Scientist: An arginine juts from a helix of our target, beside a strip of leucine, isoleucine and valine side chains. The protein is a DUF721 domain-containing protein from a Saprospiraceae bacterium, and the sequence may be just one domain of it.

Target: MKRQNDQHIGAILGELVQQRKLKHKLYVKKVQSYWCEAMGPMIAEGTRNIEIQRQVLCLSVPSSTLRQELNLCRQEIIEKLNAHLGESYLKDLRFV

Starting minibinder, 88 residues: PSAAARARRRRRERRLLRFLARVLRRFYRAADARGIPGRRAFDAIKEELADIIDDRLSGDDDDDDEELSEDEMVRRLERRAREFLAAR

Predicted complex (target, then binder):
């Protein structure tokens, strides 16, 4: 009985990990494809990379002036992107 | 990412899965002792498990492989399950 539970637990965990990896990959692509529409072409051109780590939006933005502007709108950006994703997935943003 | 970085991620993932399997075996044993069907017990904690997995898998540069306490994690899942089931 316990060996059969181990097999089921391993399968459940493996499936869950794959589902989470897929969801993460899809959500990164959704944010990347939406970014220009959400923020406008000037901000999109100023953004070199967009990733999500531990539900934190990670932006590569070389301009310190643009980073300051985006930081002032931090919560609005998070809310807009989460609305596009359909859930409160993103918790925060940071610059990398 | 480099081949070494990918190898480190895979090793971390395997360690996490082995750890969570031990935690879940203990969690399900306790749930069974209380007469909670395994599927219902899993439903009560699956979001917490997903959060743990998201936290540990998405950070390539997060190599704080902190020591995870089996006892503490079991208690964390049991607390989450109680909250979930009590919300009915």
């Amino acid at each position: 009985m316990k060996r059969q539970n181990d097999q089921h637990i391993g399968a459940i965990l493996g499936e869950l990990v794959q589902q989470r990896k897929l969801k993460h990959k899809l959500y990164v692509k959704k944010v990347q494809s939406y970014w220009c529409e959400a923020m406008g072409p000037m901000i999109a051109e100023g953004t070199r990379n967009i990733e999500i780590q531990r539900q934190v939006l990670c932006l590569s933005v070389p301009s310190s002036t643009l980073r300051q502007e985006l930081n002032l709108c931090r919560q609005e950006i998070i809310e807009k992107l989460n609305a596009h994703l359909g859930e409160s997935y993103l918790k925060d943003l940071r610059f990398v | 990412p480099s081949a070494a970085a990918r190898a480190r991620r895979r090793r971390r993932e395997r360690r996490l899965l082995r750890f969570l399997a031990r935690v879940l075996r203990r969690f399900y044993r306790a749930a069974d002792a209380r007469g909670i069907p395994g599927r219902r017990a899993f439903d009560a904690i699956k979001e917490e498990l997903a959060d743990i997995i998201d936290d540990r898998l998405s950070g390539d540069d997060d190599d704080d492989d902190e020591e995870l306490s089996e006892d503490e994690m079991v208690r964390r899942l049991e607390r989450r399950a109680r909250e979930f089931l009590a919300a009915r």

How do they meet?

Colleague: All the structures and outcomes here are computed, and none is measured. That arginine, target Arg20, forms a salt bridge with binder Asp54. The binder's first two helices cover the strip, target Ile9, Ile12, Leu13, Leu16 and Val17, while the loop after its second helix runs past target Gln53 and Arg54.

Scientist: What happens with binder Leu24 to Phe and Asp55 to Thr?

Colleague: The mutant scores level with the start, which remains the current lead. The first-helix Phe24 keeps target Ile9 but loses Leu13. In the second helix, Thr55 gives up a salt bridge and hydrogen bond to target Arg54, suggesting these are dispensable.

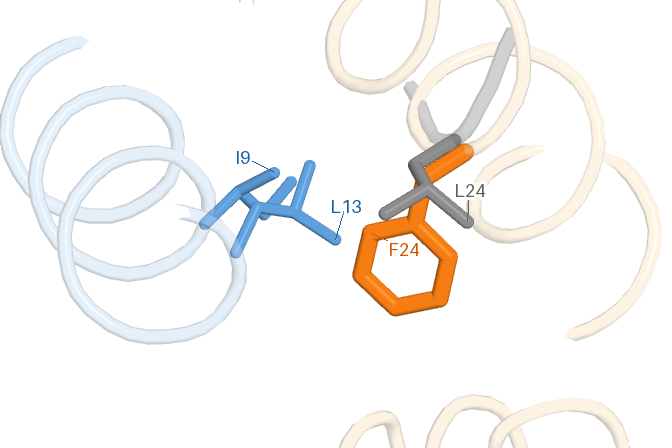
Binder Leu24 to Phe near target Ile9 and Leu13, with the old side chain gray, the new one orange and target residues blue. Here and below, any dashes link polar atoms that lie close in one sampled model; only those that persist from model to model count as bonds in the text.

Scientist: And Ala30 to Pro, Ala50 to Leu and Ser58 to Glu?

Colleague: It scores far below the start, with no reliable docking arrangement. Proline could disrupt the first helix, leucine could crowd target Arg20 where Ala50 fits, and Glu58 could disturb the loop's contacts with target Gln53 and Arg54. Their effects can't be separated.

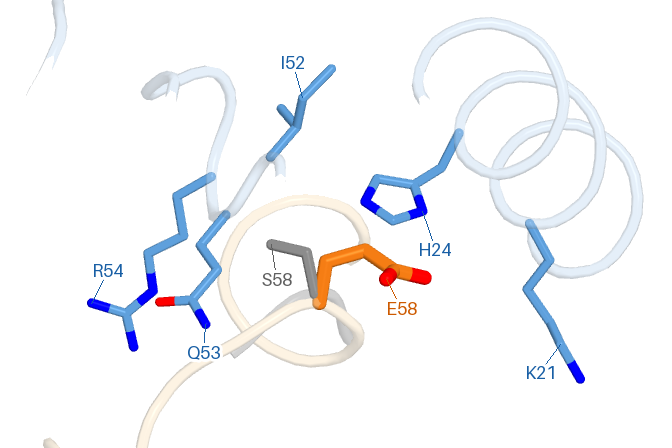
Binder Ser58 to Glu, with target Lys21, His24, Gln53 and Arg54.

Scientist: What about Arg29 to Ile with Asp62 to Thr?

Colleague: Predicted binding is essentially unchanged. Neither the first-helix position nor the loop position makes lasting contact with the target, before or after.

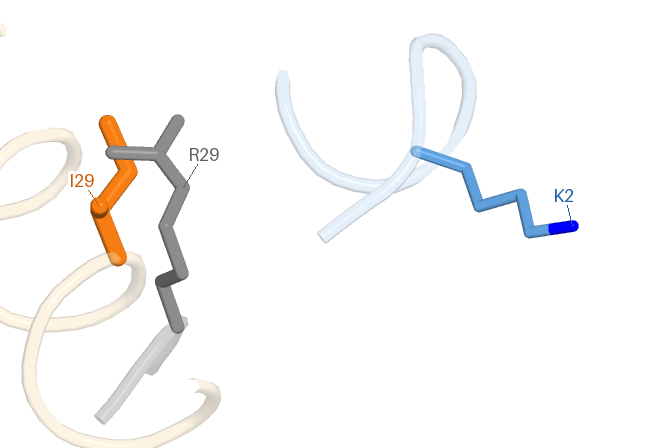
Binder Arg29 to Ile, with target Lys2.

Scientist: Tyr28 to His and Asp62 to Ser?

Colleague: This scores about the same too. The smaller, more polar His28 loses tyrosine's contact with target Ile9, apparently at little cost, and position 62 stays clear of the interface.

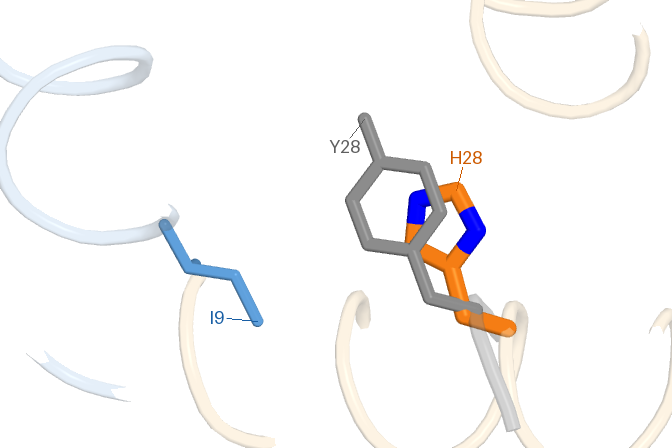
Binder Tyr28 to His, with target Ile9.

Scientist: How about Asp55 to Gln and Ser58 to Gly?

Colleague: The pair is predicted to strengthen binding and becomes the current lead. Binder Gln55 trades the salt bridge for a hydrogen bond to the target's own Gln55. Gly58 bonds backbone to backbone with target Arg54, while binder Gly59 and Asp60 gain backbone hydrogen bonds to target His24 and Gln53. Glycine's flexibility may help the loop settle, though either replacement could be responsible.

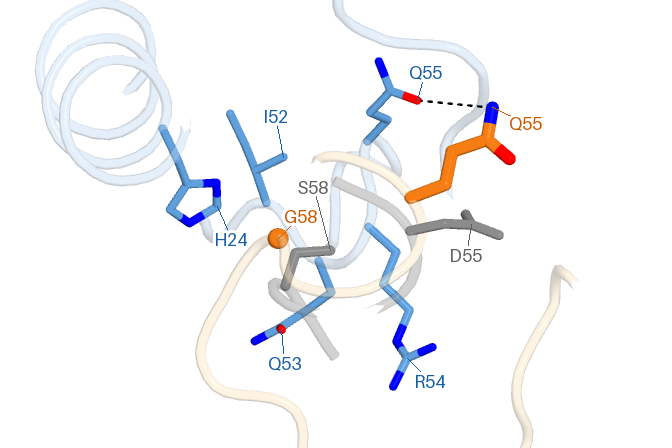
Binder Ser58 to Gly and Asp55 to Gln, with target His24, Gln53, Arg54 and Gln55.

Scientist: Then Phe42 to Lys and Asp54 to Leu?

Colleague: They are predicted to weaken binding sharply, leaving no dependable model of the complex. Both sit in the second helix. Lysine puts a charge where phenylalanine covers target Ile12, and leucine cannot form the salt bridge to target Arg20. Either could be costly.

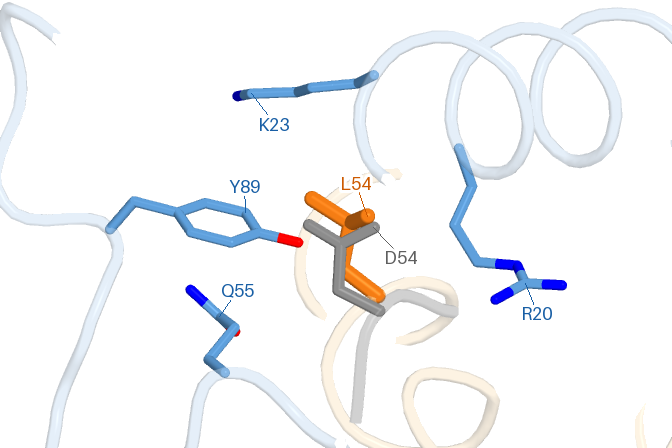
Binder Asp54 to Leu, with target Arg20, Lys23, Gln55 and Tyr89.

Scientist: Ala21 to Asp with Asp65 to Trp?

Colleague: That ties with the current lead, which stays. Position 21 only grazes target Ile9 and Leu13 either way, and Trp65 just brushes target Arg54. The loop's new backbone bonds disappear, perhaps offset by binder Leu57 settling against target Arg20, Lys21 and His24.

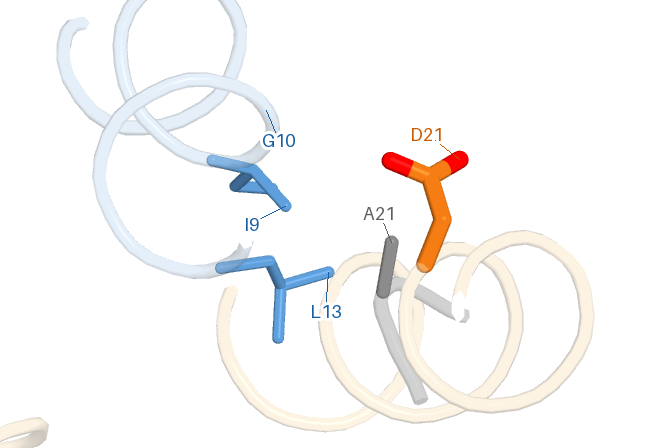
Binder Ala21 to Asp, with target Ile9, Gly10 and Leu13.

Scientist: What do Lys46 to Arg, Ala50 to Ile and Gln55 to Leu do?

Colleague: The mutant scores well below the current lead. Along the second helix, Arg46 loses a faint contact with target Leu16, while Ile50 reaches it and still meets Arg20. Leu55 bonds through the backbone to target Arg54 but loses the hydrogen bond to target Gln55. That loss, or bulk at position 50, may explain the drop.

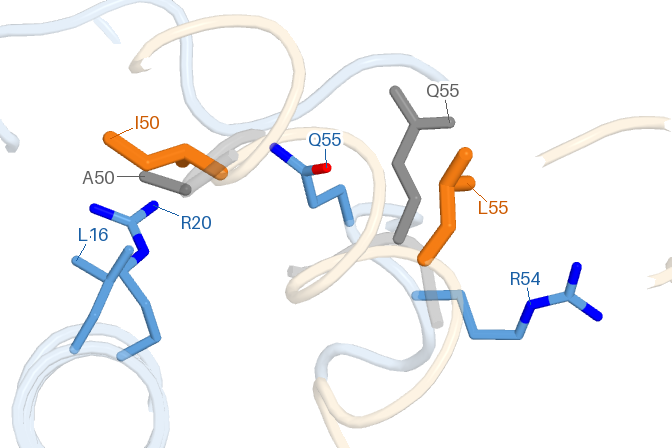
Binder Ala50 to Ile and Gln55 to Leu, with target Leu16, Arg20, Arg54 and Gln55.

Scientist: And Glu13 to Ile, Asp54 to Thr and Gln55 to Tyr?

Colleague: Predicted binding weakens drastically, and the binder's placement becomes uncertain. The mutant removes the acids that pair with target Lys21 and Arg20, plus the amide that bonds to target Gln55. Losing so much polar complementarity is a plausible cause.

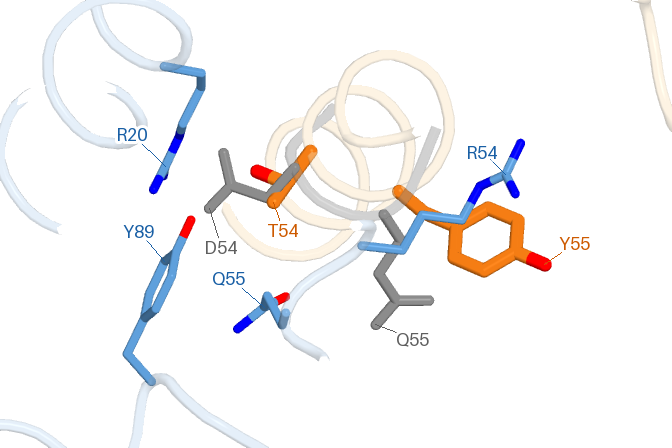
Binder Asp54 to Thr and Gln55 to Tyr, with target Arg20, Arg54, Gln55 and Tyr89.

Scientist: Glu66 to Leu, Glu67 to Ala and Val74 to Ser?

Colleague: This scores above the current lead and takes its place. Loop positions 66 and 67 skim target Arg54 before and after, with Leu66 also grazing Arg94, and Ser74 in the third helix has no stable contact. Binder Asp61 now rests against target Gln53, but such small shifts don't clearly explain the gain.

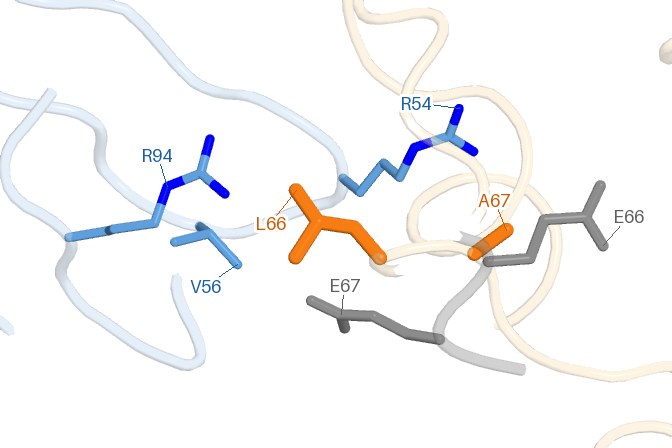
Binder Glu66 to Leu and Glu67 to Ala, with target Arg54, Val56 and Arg94.

Scientist: How do Arg10 to Ala, Arg56 to Thr and Asp61 to Gly fare?

Colleague: Together they are predicted to strengthen binding, and all three carry forward. Position 10 stays off the target, and Thr56 keeps the backbone hydrogen bond to target Arg54. Gly61 retains only its backbone bond to target Gln53, which binder Leu66 now leans on. Shedding positive charge near the target's arginines might help, but no single replacement is isolated.

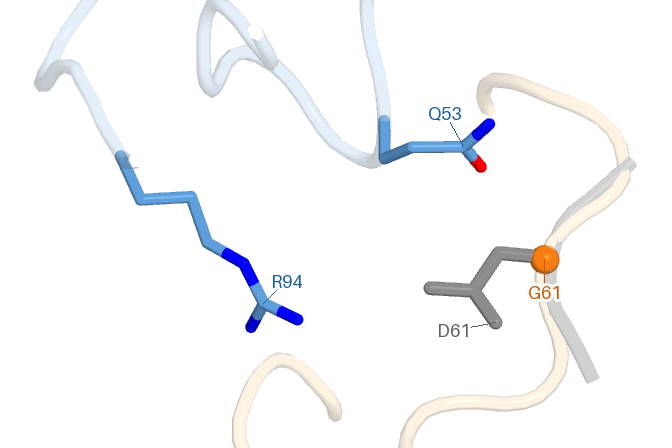
Binder Asp61 to Gly, with target Gln53 and Arg94.

Scientist: What about Leu49 to Trp, Ile53 to Leu and Leu57 to Met?

Colleague: The mutant falls far below the current lead. Trp49 presses on target Leu13 and Met57 adds target Lys21, but Leu53 loses target Val17. Binder Leu17 also loses target Leu13, and binder Asp51 its hydrogen bond to target Gln55. All three second-helix positions stay hydrophobic, so shape seems to matter.

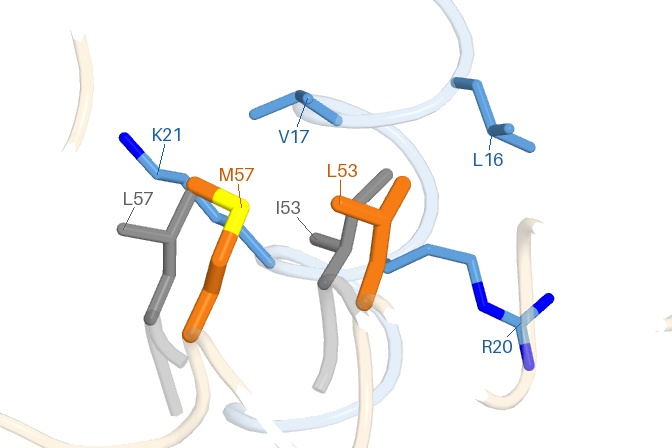
Binder Ile53 to Leu and Leu57 to Met, with target Leu16, Val17, Arg20 and Lys21.

Scientist: Gly38 to His and Asp51 to Glu?

Colleague: This pair scores above the current lead and replaces it. His38 lightly touches target Asn5, the longer Glu51 keeps the hydrogen bond to target Gln55, and binder Lys46 now lies against target Leu16. Both new residues suit a helix better than the old, which may steady the second helix.

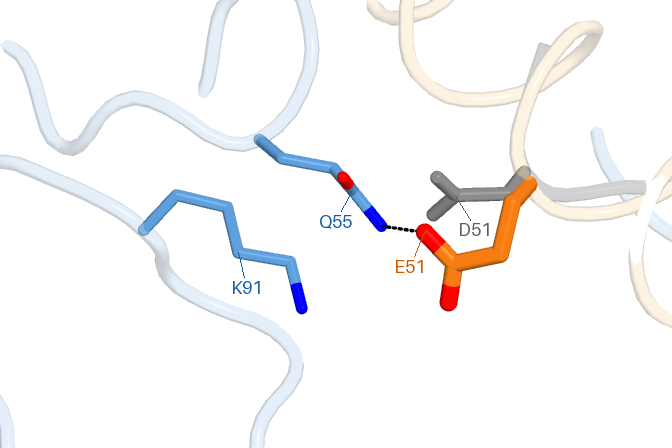
Binder Asp51 to Glu, with target Gln55 and Lys91.

Scientist: And Ile53 to Val with Asp54 to Leu?

Colleague: A large weakening of binding is predicted, with no trustworthy bound structure. Valine shortens the side chain spanning target Leu16, Val17 and Arg20, and leucine again removes the salt bridge. Asp54 is a recurring suspect, though it never changes alone.

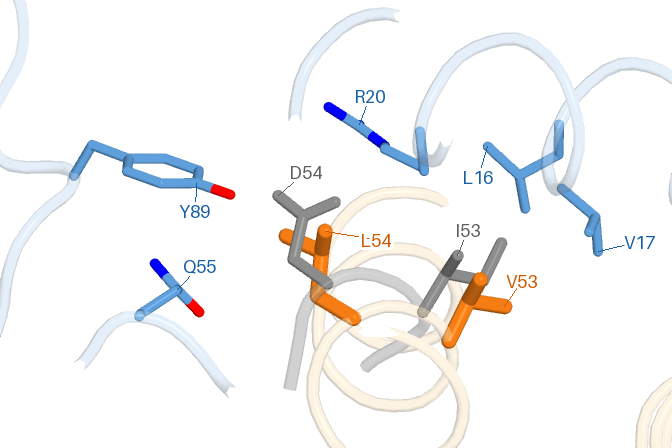
Binder Asp54 to Leu and Ile53 to Val, with target Leu16, Val17, Arg20 and Gln55.

Scientist: Leu24 to Ile and Gln55 to Leu?

Colleague: It scores far below the current lead. Ile24 still covers target Ile9 and Leu13. Leu55 touches target Gln55 but cannot hydrogen bond through its side chain, and binder Glu51 loses its bond there too. Binder Glu13 and Leu17 also come off target Val17. This second drop involving Leu55 suggests the position prefers a polar group.

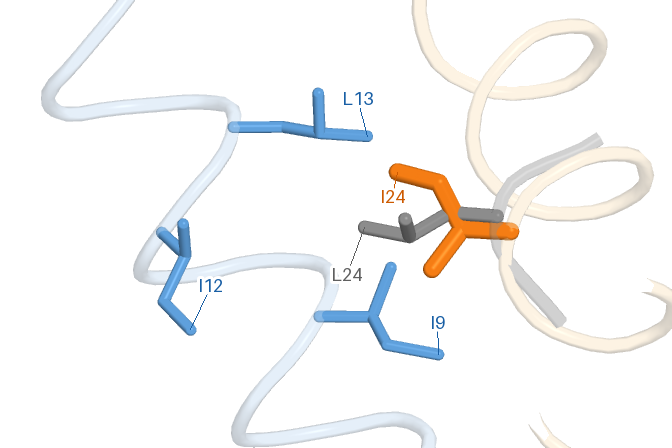
Binder Leu24 to Ile, with target Ile9, Ile12 and Leu13.

Scientist: What about Leu24 to Ile with His38 to Phe and Glu51 to Ser?

Colleague: That is predicted to weaken binding, though less severely. Ile24 keeps its partners, and Phe38 gains target His8, Ile9 and Ile12. However, the short Ser51 loses the hydrogen bond to target Gln55, and binder Lys46 leaves target Leu16. Ile24 appears in both of these mutants, so it may share the blame.

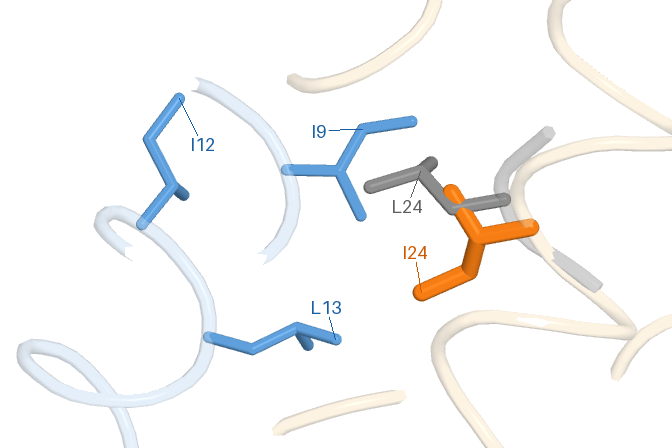
Binder Leu24 to Ile, with target Ile9, Ile12 and Leu13.

Scientist: Glu51 to Met, Ile53 to Arg and Leu57 to His?

Colleague: The mutant scores much lower, and no convincing complex emerges. Methionine gives up the hydrogen bond to target Gln55, and histidine replaces a hydrophobic partner of target Val17. Arg53 would bring positive charge against target Leu16 and Val17, next to Arg20, probably a poor match.

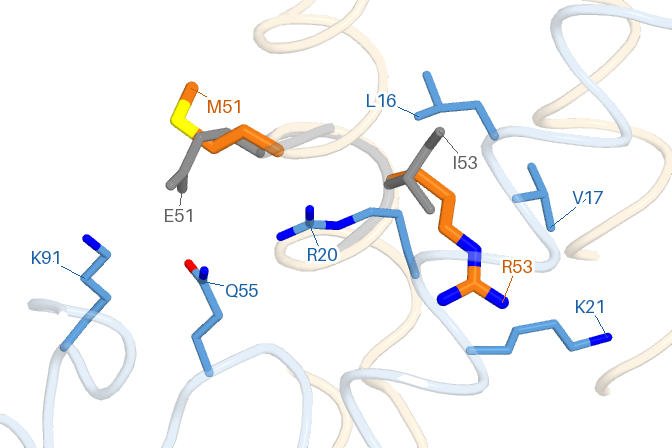
Binder Ile53 to Arg and Glu51 to Met, laid onto the earlier design's pose, with target Leu16, Val17, Arg20, Lys21, Gln55 and Lys91.

Scientist: Which design comes out best overall?

Colleague: The current lead, which scores far above the start and has a confidently predicted interface. It carries Ala10, His38, Glu51, Gln55, Thr56, Gly58, Gly61, Leu66, Ala67 and Ser74.

Final design: PSAAARARRARRERRLLRFLARVLRRFYRAADARGIPHRRAFDAIKEELAEIIDQTLGGDGDDDDLALSEDEMSRRLERRAREFLAAR

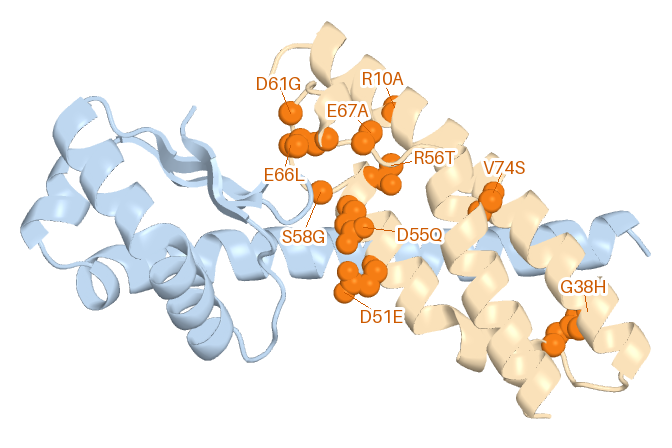
The whole final complex, with the target pale blue, the binder pale orange and side chains that differ from the start as orange spheres.

Scientist: So what does this target want from a binder?

Colleague: The predictions favor a closely fitted hydrophobic face over the target's strip from Ile9 to Val17, supplied by binder Leu17, Leu20, Leu24, Phe42, Leu49, Ile53 and Leu57. Around it they favor acids: binder Asp54 for target Arg20, Glu13 for Lys21, and Arg25 as a matching base for target Asp6. Target Gln55 suits hydrogen-bonding partners at binder positions 51 and 55. A glycine-rich loop offers backbone bonds to target His24, Gln53 and Arg54, with binder Asp63 and Leu66 reaching target Arg94.

Since the replacements come in groups, what to avoid is an inference. The predictions disfavor mutants that remove the acid at binder position 54, reshape Ile53, enlarge Ala50, put leucine at 55 or place charge against the hydrophobic strip.